Student: A tryptophan sits in a loop of this site, with helices and an exposed strand nearby. The target is a bacterial 8-oxo-dGTP diphosphatase, and the binder is an 87-residue minibinder.

Target: MKKEINVVGAVLVKENKILCCQRGPGRSLAYLWEFPGGKIEVGETKIDALARELKEELKISVSIEKNEFAFCRFDYDFGVVHLTTFICHLIDGEPELTEHIAIKWLEPKDIGELDWETADLPTVSKIVQEGIR

Starting binder: MTITFDFNENPDEEAREAMRELGLDVDDPALRILFRQILKQFGDLPEEGKSAKLEFYLNVKDADDEIRETFLRFEIDPGGRFRIEVE

Co-folded model of the target and the binder:
């Protein structure tokens, strides 16, 4: 039975732009872009996990919208990834690169120009389709 | 409803019509980004006898130009063929 991997990600909005983060070298899918986030730990809600991951990875605090923005289930041979993304708004701090090699703030019409990690593609498509209200 | 086709940058009219019957518009910029990037990442997969499967919700336009949130199941096989199921 394949491993189930539950992950959360942030559509972080500032002035009608969305934070996009680039994966570093030495990892599979190096240099692809992704929404910041990570795995949900035992005992965490999705929102608690996302707040924790943003503080750890980017040194920021955010408000997180309660409603889920997008969902994707991706079935790899090594495991099944379940990604849920949320619209987030910056409360405090400025994103710091700790594990990512680059960041970009892009408007919805421009994010499709990046090469995205696969599990993030449905979120990207929804942003392009709907914008970020 | 299910269709199977070889997707490339310019699907033929038969493939396009089949997709429209599922409520998919290949000219929708959001769908084209999704299809192209999925094909780019899965079309190069070297795994023999395996397929990649992605399931997600996306807003699609139906025959009446009404937008509906639709559950999509994409499967691409080692030969590069798309199989799309729409619920």

How do they meet?

Tutor: The binder's second helix lies against the target's loop around that tryptophan, W116, and the adjoining helix. Its second strand pairs with the target's R73 and D75. All structures and effects here come from computer predictions of the interface, not from measurement. As we talk, residues numbered above 70 are the target's, and the rest are the binder's.

Student: The binder's loop residue K50 forms a salt bridge with the target's D77. Would the K50M variant grip more or less tightly?

Tutor: Its predicted grip tightens greatly, making it the running best. Methionine rests against D77 and F78, and neighboring S51 gains hydrogen bonds to D77. A flexible nonpolar chain may suit that aromatic neighborhood better than a charge does.

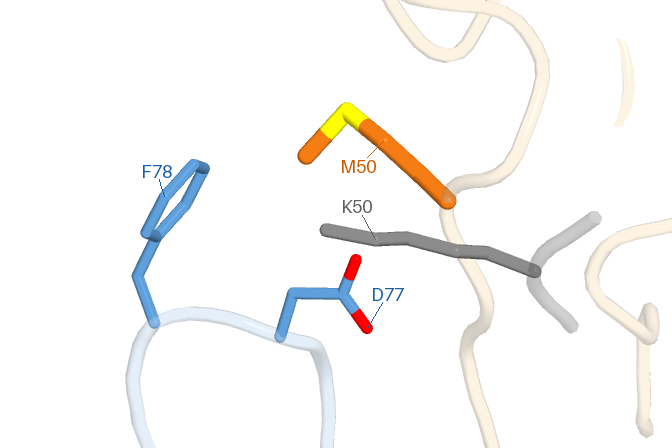
K50M beside the target's D77 and F78, with the old side chain gray, the new one orange and target residues blue. In every panel, a dashed line is a polar contact in that particular model; only those that persist from model to model count as bonds in the text.

Student: K61, on the second strand, has no steady target contact. Would K61Y be worth keeping?

Tutor: No, predicted binding declines sharply. Tyrosine finds no lasting partner either. Elsewhere, M50 loses its packing on D77 and I38 leaves L121, but the contacts don't reveal why.

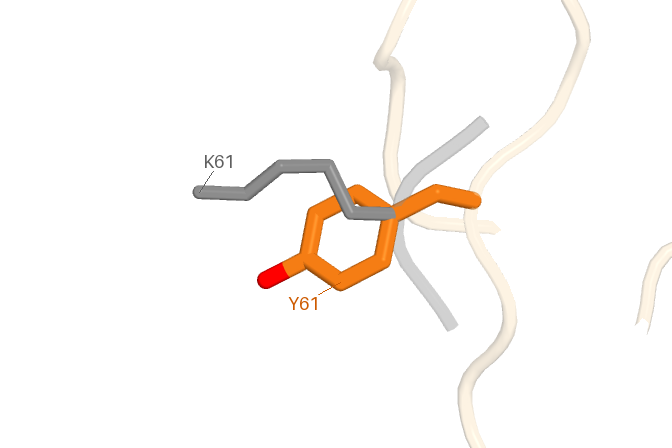
K61Y, with no target residue close enough to draw.

Student: In the binder's second helix, I33 lies against the target's G112. Predict the consequence of I33W.

Tutor: Probably much weaker engagement. Tryptophan hydrogen-bonds to the G112 backbone and reaches W116, L121, V124 and S125, yet the binder's Q37 loses its bonds to the L114 and W116 backbone. The large ring may fit only by displacing its own helix.

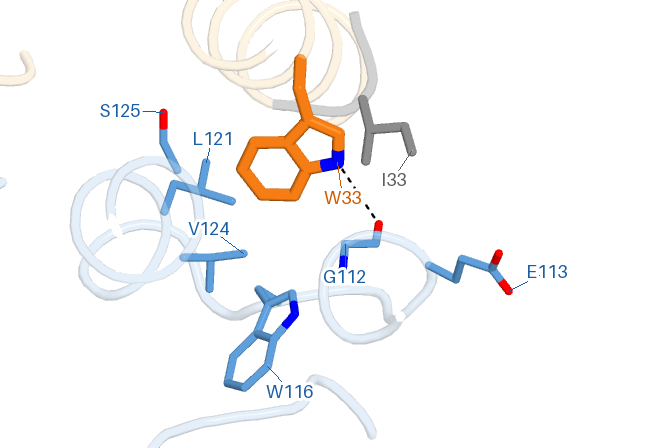
I33W among the target's G112, W116, L121, V124 and S125.

Student: The binder's strand residue E55 pairs backbones with the target's R73 and forms a salt bridge to it. How does E55T change binding?

Tutor: It severely erodes predicted binding, leaving no reliable placement for the binder. Threonine generally suits strands, but it is short and neutral, so the missing salt bridge is a plausible cause.

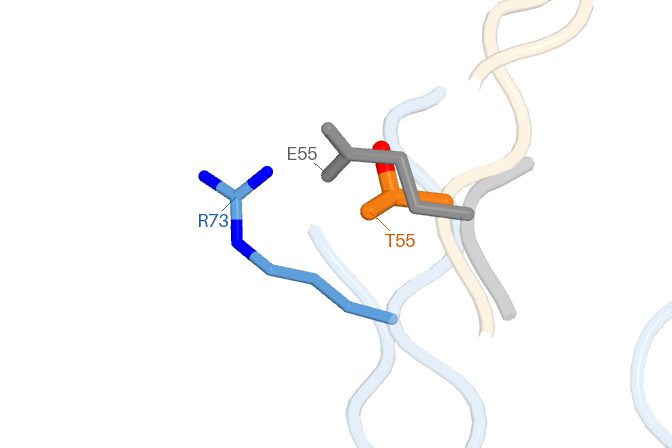
E55T beside the target's R73.

Student: On that strand, K53 pairs backbones with the target's D75 and leans on it, close to the like charge of R73. What's K53W likely to do?

Tutor: Likely diminish binding. Tryptophan keeps the pairing, adds a hydrogen bond to D75, and covers R73 and V80. However, S51 loses its backbone bond to D77 and M50 leaves F78, so the adjacent loop may be unsettled.

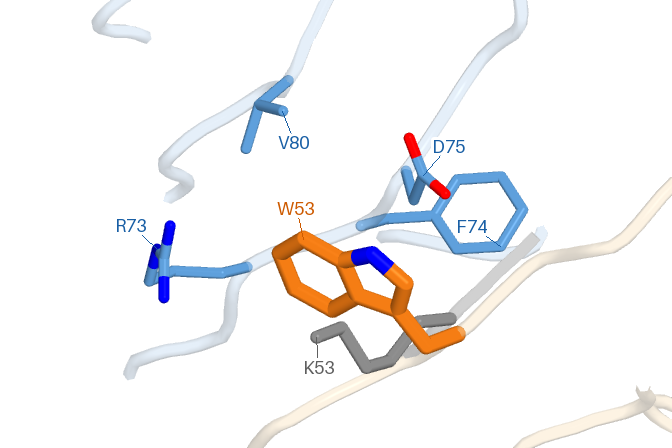
K53W near the target's R73, F74, D75 and V80.

Student: L58, farther along the strand, rests on the target's S125 and Q129. What happens to the grip with L58A?

Tutor: It is predicted to loosen drastically, and the model cannot settle on a complex. Alanine presumably leaves a gap where leucine met the target's helix.

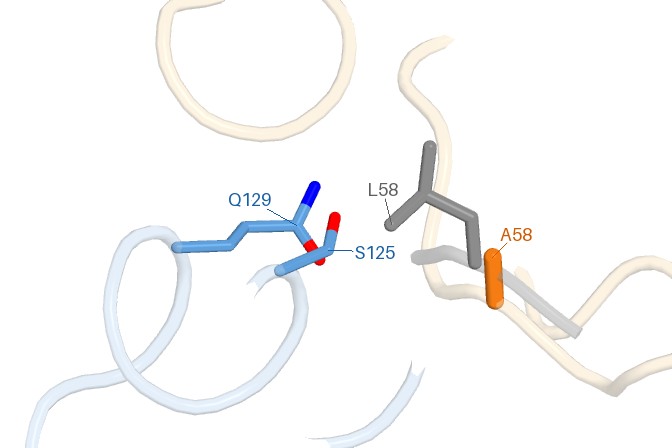
L58A opposite the target's S125 and Q129.

Student: The binder's helix residue I38 contacts the target's L121. Would I38A be worth adopting?

Tutor: No, modelled binding declines. Alanine only grazes L121, suggesting that this leucine needs a larger hydrophobic partner to shield it from water.

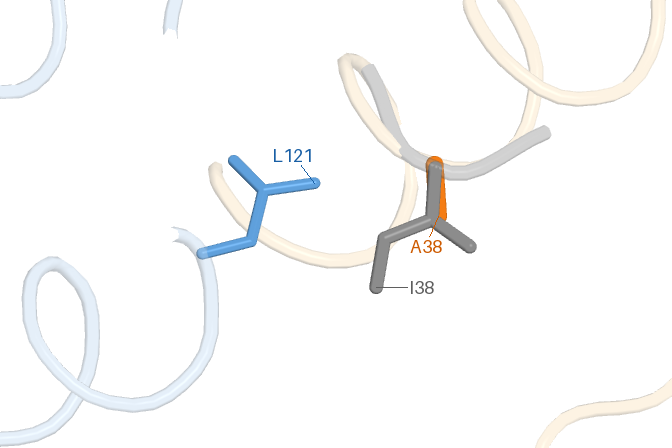
I38A next to the target's L121.

Student: Back to E55 and its salt bridge with the target's R73. What do you predict for E55D?

Tutor: Probably far weaker engagement, with no dependable binding arrangement. Aspartate keeps the charge but is a carbon shorter and less comfortable in strands. Charge alone seems insufficient.

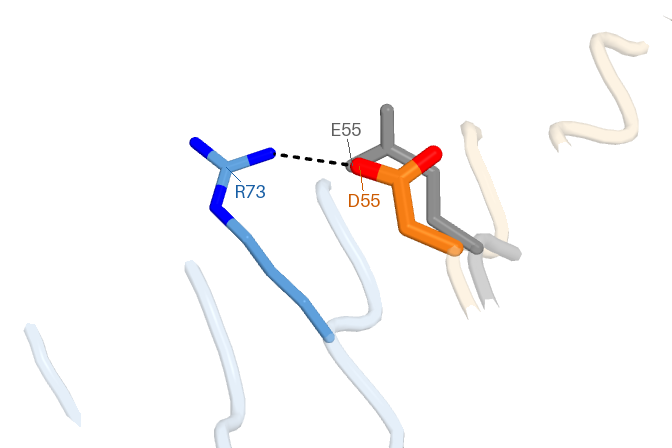
E55D facing the target's R73.

Student: And how does E55S, replacing that same partner of R73, change binding?

Tutor: It erodes computed binding severely, and the binder's position is again uncertain. Serine has neither the charge nor the length. Together, these substitutions suggest that R73 needs an acid that can reach it.

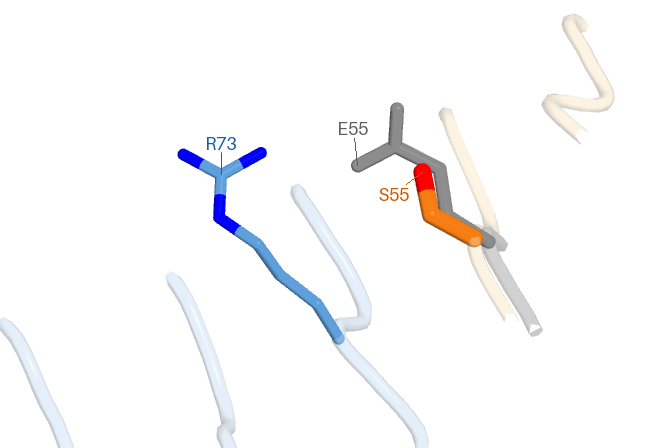
E55S alongside the target's R73.

Student: The binder's helix residue Q41 hydrogen-bonds to the target's W116 and T118 backbone, and also bonds to and leans on the T118 side chain. What's Q41N likely to do?

Tutor: Likely enhance binding, and it joins K50M in the running best. Asparagine keeps the bonds to the W116 backbone and T118 side chain, giving up the rest. Elsewhere, A30 regains S125 and I33 regains V128. A shorter amide may seat the helix better, though those contacts also return with I38A, so they are no full explanation.

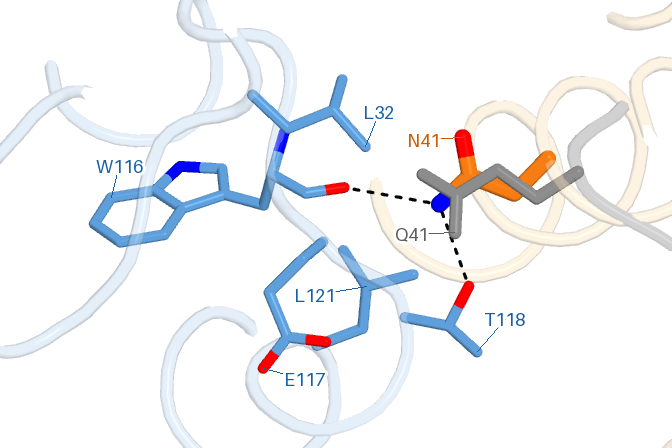
Q41N near the target's W116, E117, T118 and L121.

Student: The binder's strand residue F56 sits on the target's C72 and P122. How would the F56N variant grip?

Tutor: Far more loosely, by prediction, with no convincing complex. A small polar amide is probably a poor substitute for a ring on this nonpolar patch.

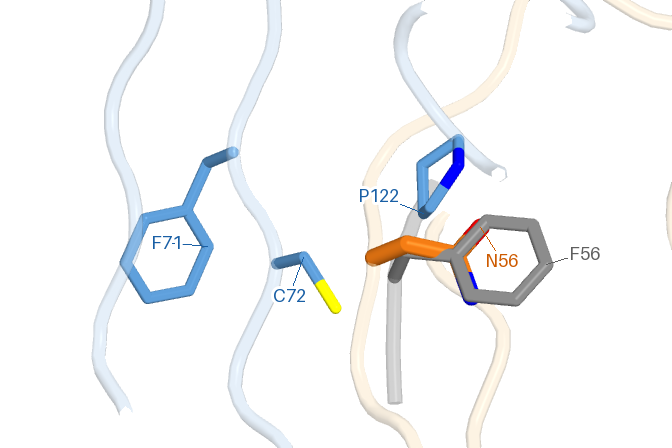
F56N by the target's F71, C72 and P122.

Student: Would F56W, at that same contact with C72 and P122, be worth keeping?

Tutor: No, predicted binding falls steeply, again without a trustworthy placement. Tryptophan is aromatic but bulkier, so the space seems to select for phenylalanine's size and shape as well as its hydrophobicity.

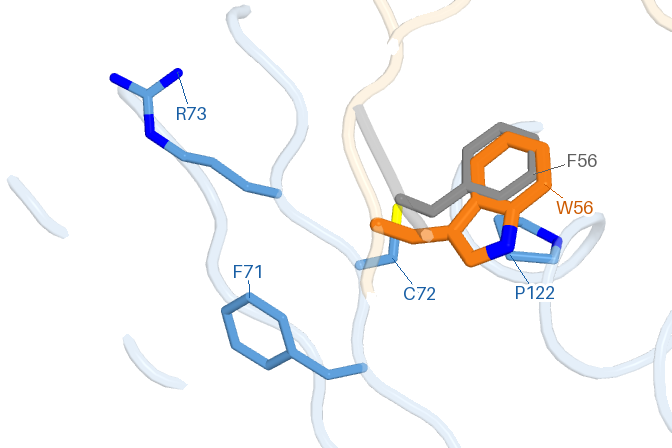
F56W by the target's F71, C72, R73 and P122.

Student: K53 still lies on the target's D75, near R73. Predict the consequence of K53T.

Tutor: Probably weaker engagement. Threonine keeps the backbone pairing but not the packing on D75, while S51 loses its bonds to D77 and A52 leaves F74. Both replacements remove the like charge without benefit, and both disturb S51, so lysine may help hold this end in place.

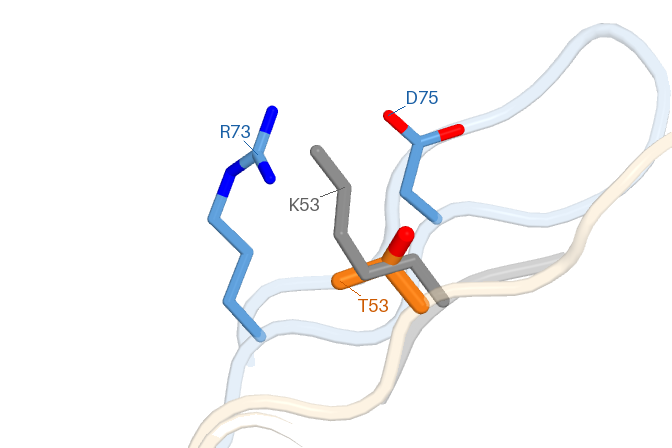
K53T beside the target's R73 and D75.

Student: In the present running best, K61 just brushes the target's Q129. How does K61Y change binding here?

Tutor: It erodes predicted binding. Tyrosine makes no steady contact, and L58 comes off S125 and K126, even as Q37 gains bonds to the G112 and L114 backbone. Any effect seems indirect.

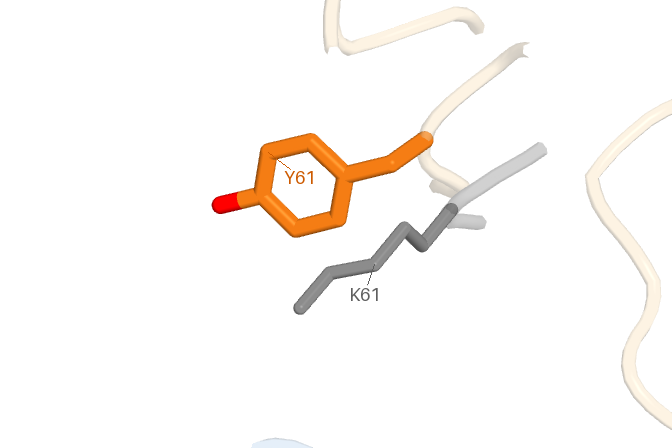
K61Y with the old binder laid onto the new pose, and no target residue near enough to draw.

Student: I33 now touches both G112 and V128 on the target. What's I33V likely to do?

Tutor: Likely diminish binding. Valine keeps G112 but no longer reaches V128. Since tryptophan also fares poorly, isoleucine appears to be about the size this spot takes.

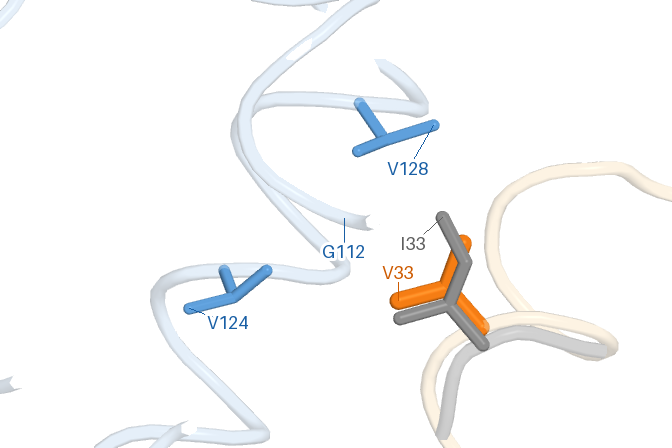
I33V near the target's G112, V124 and V128.

Student: The binder's loop residue D28 makes only glancing contact with the target's Q129. Would D28E alter the grip?

Tutor: Its predicted grip tightens, and the edit enters the running best. Glutamate has no steady target contact, but L34 meets S125 and Q37 bonds to the G112 and L114 backbone. Those gains also accompany K61Y, so the contacts leave the improvement unexplained.

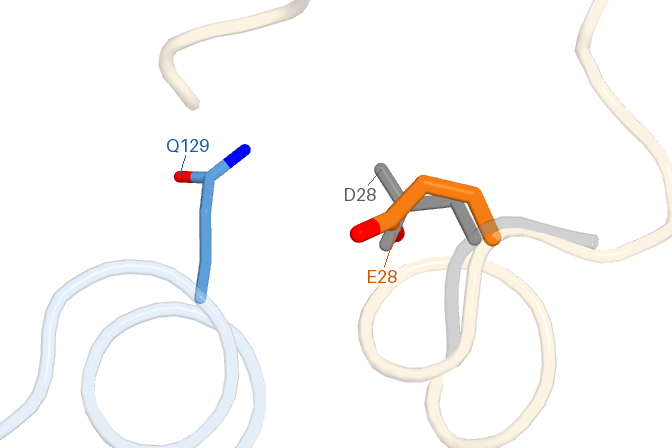
D28E near the target's Q129.

Student: With E28 in place, K61 has no lasting target contact. Would K61Y be worth adopting in this setting?

Tutor: No, computed binding declines sharply. Tyrosine again has no steady partner, and L58 leaves S125 and K126. The cost recurs across backgrounds, though its cause remains unclear.

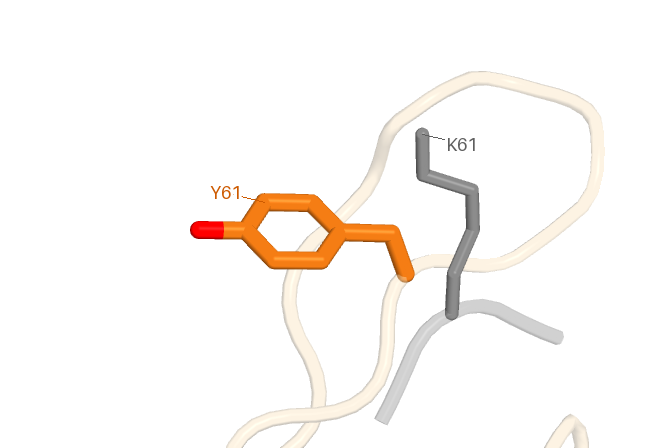
K61Y in the E28 background, with no target residue close enough to show.

Student: T70, on the binder's third strand, also lacks a steady target contact. What do you predict for T70H?

Tutor: Probably weaker engagement. Histidine gains no partner, while L58 loses S125 and K126. Replacing a strand-favoring threonine might disturb the binder's sheet, but the contacts cannot establish that.

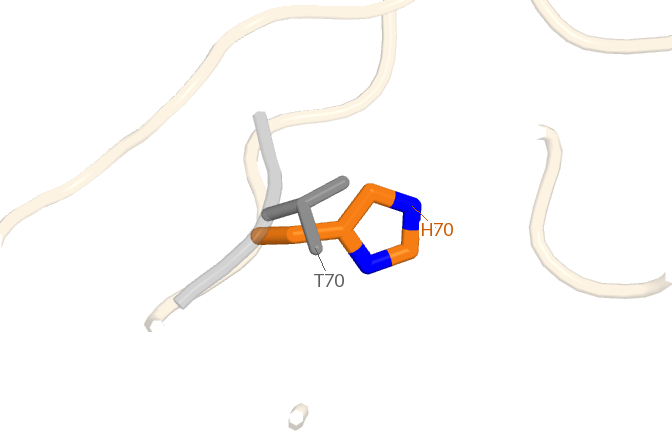
T70H, with no target residue within drawing range.

Student: V60, on the second strand, only skims the target's Q129. How does V60L change binding?

Tutor: It leaves predicted binding about as it is, so the running best stands. Leucine skims Q129 too, and L58 loses S125 without evident cost. This marginal position seems to tolerate either side chain.

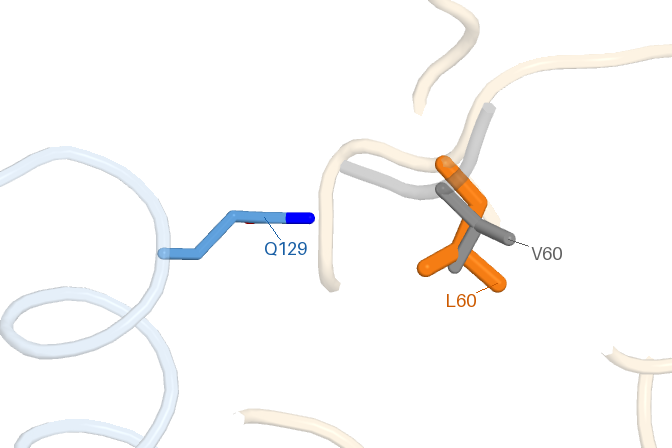
V60L near the target's Q129.

Student: Which design comes out best overall?

Tutor: The one carrying K50M, Q41N and D28E. It has a confidently modelled interface and is predicted to bind far better than the start.

Final binder: MTITFDFNENPDEEAREAMRELGLDVDEPALRILFRQILKNFGDLPEEGMSAKLEFYLNVKDADDEIRETFLRFEIDPGGRFRIEVE

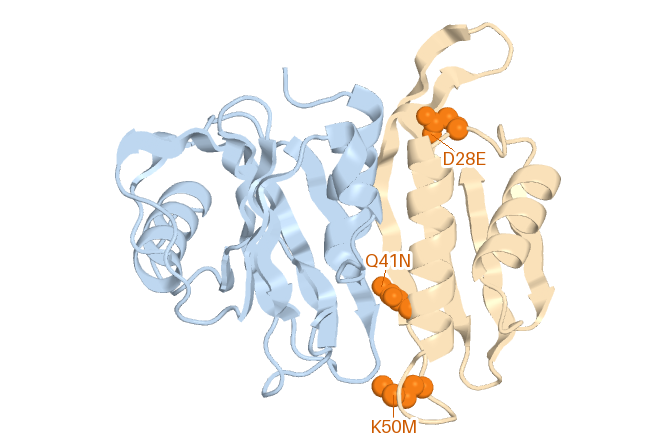
The whole final complex, with the target pale blue, the binder pale orange and the side chains that differ from the start as orange spheres.

Student: What does this target want from a binder?

Tutor: The predictions favor a strand paired with the target's R73 and D75. On it, they favor glutamate at 55 to reach R73, phenylalanine at 56 against C72 and P122, leucine at 58 against the target's helix, and lysine at 53. The binder's L54 and N59 also make contacts, but remain untested.

On the binder's helix, they favor isoleucine at 33 and 38, against the target's G112, V128 and L121. Amides meet the backbone of the W116 loop: the untested Q37, and asparagine in preference to glutamine at 41. In the loops, they favor methionine at 50 and glutamate at 28, although neither is among the final model's main contacts.

They disfavor shortening the acid at 55, shrinking the hydrophobic anchors, and putting tryptophan at 33, 53 or 56. Tyrosine at 61 and histidine at 70 are also predicted to weaken binding, so even positions without steady target contact need care.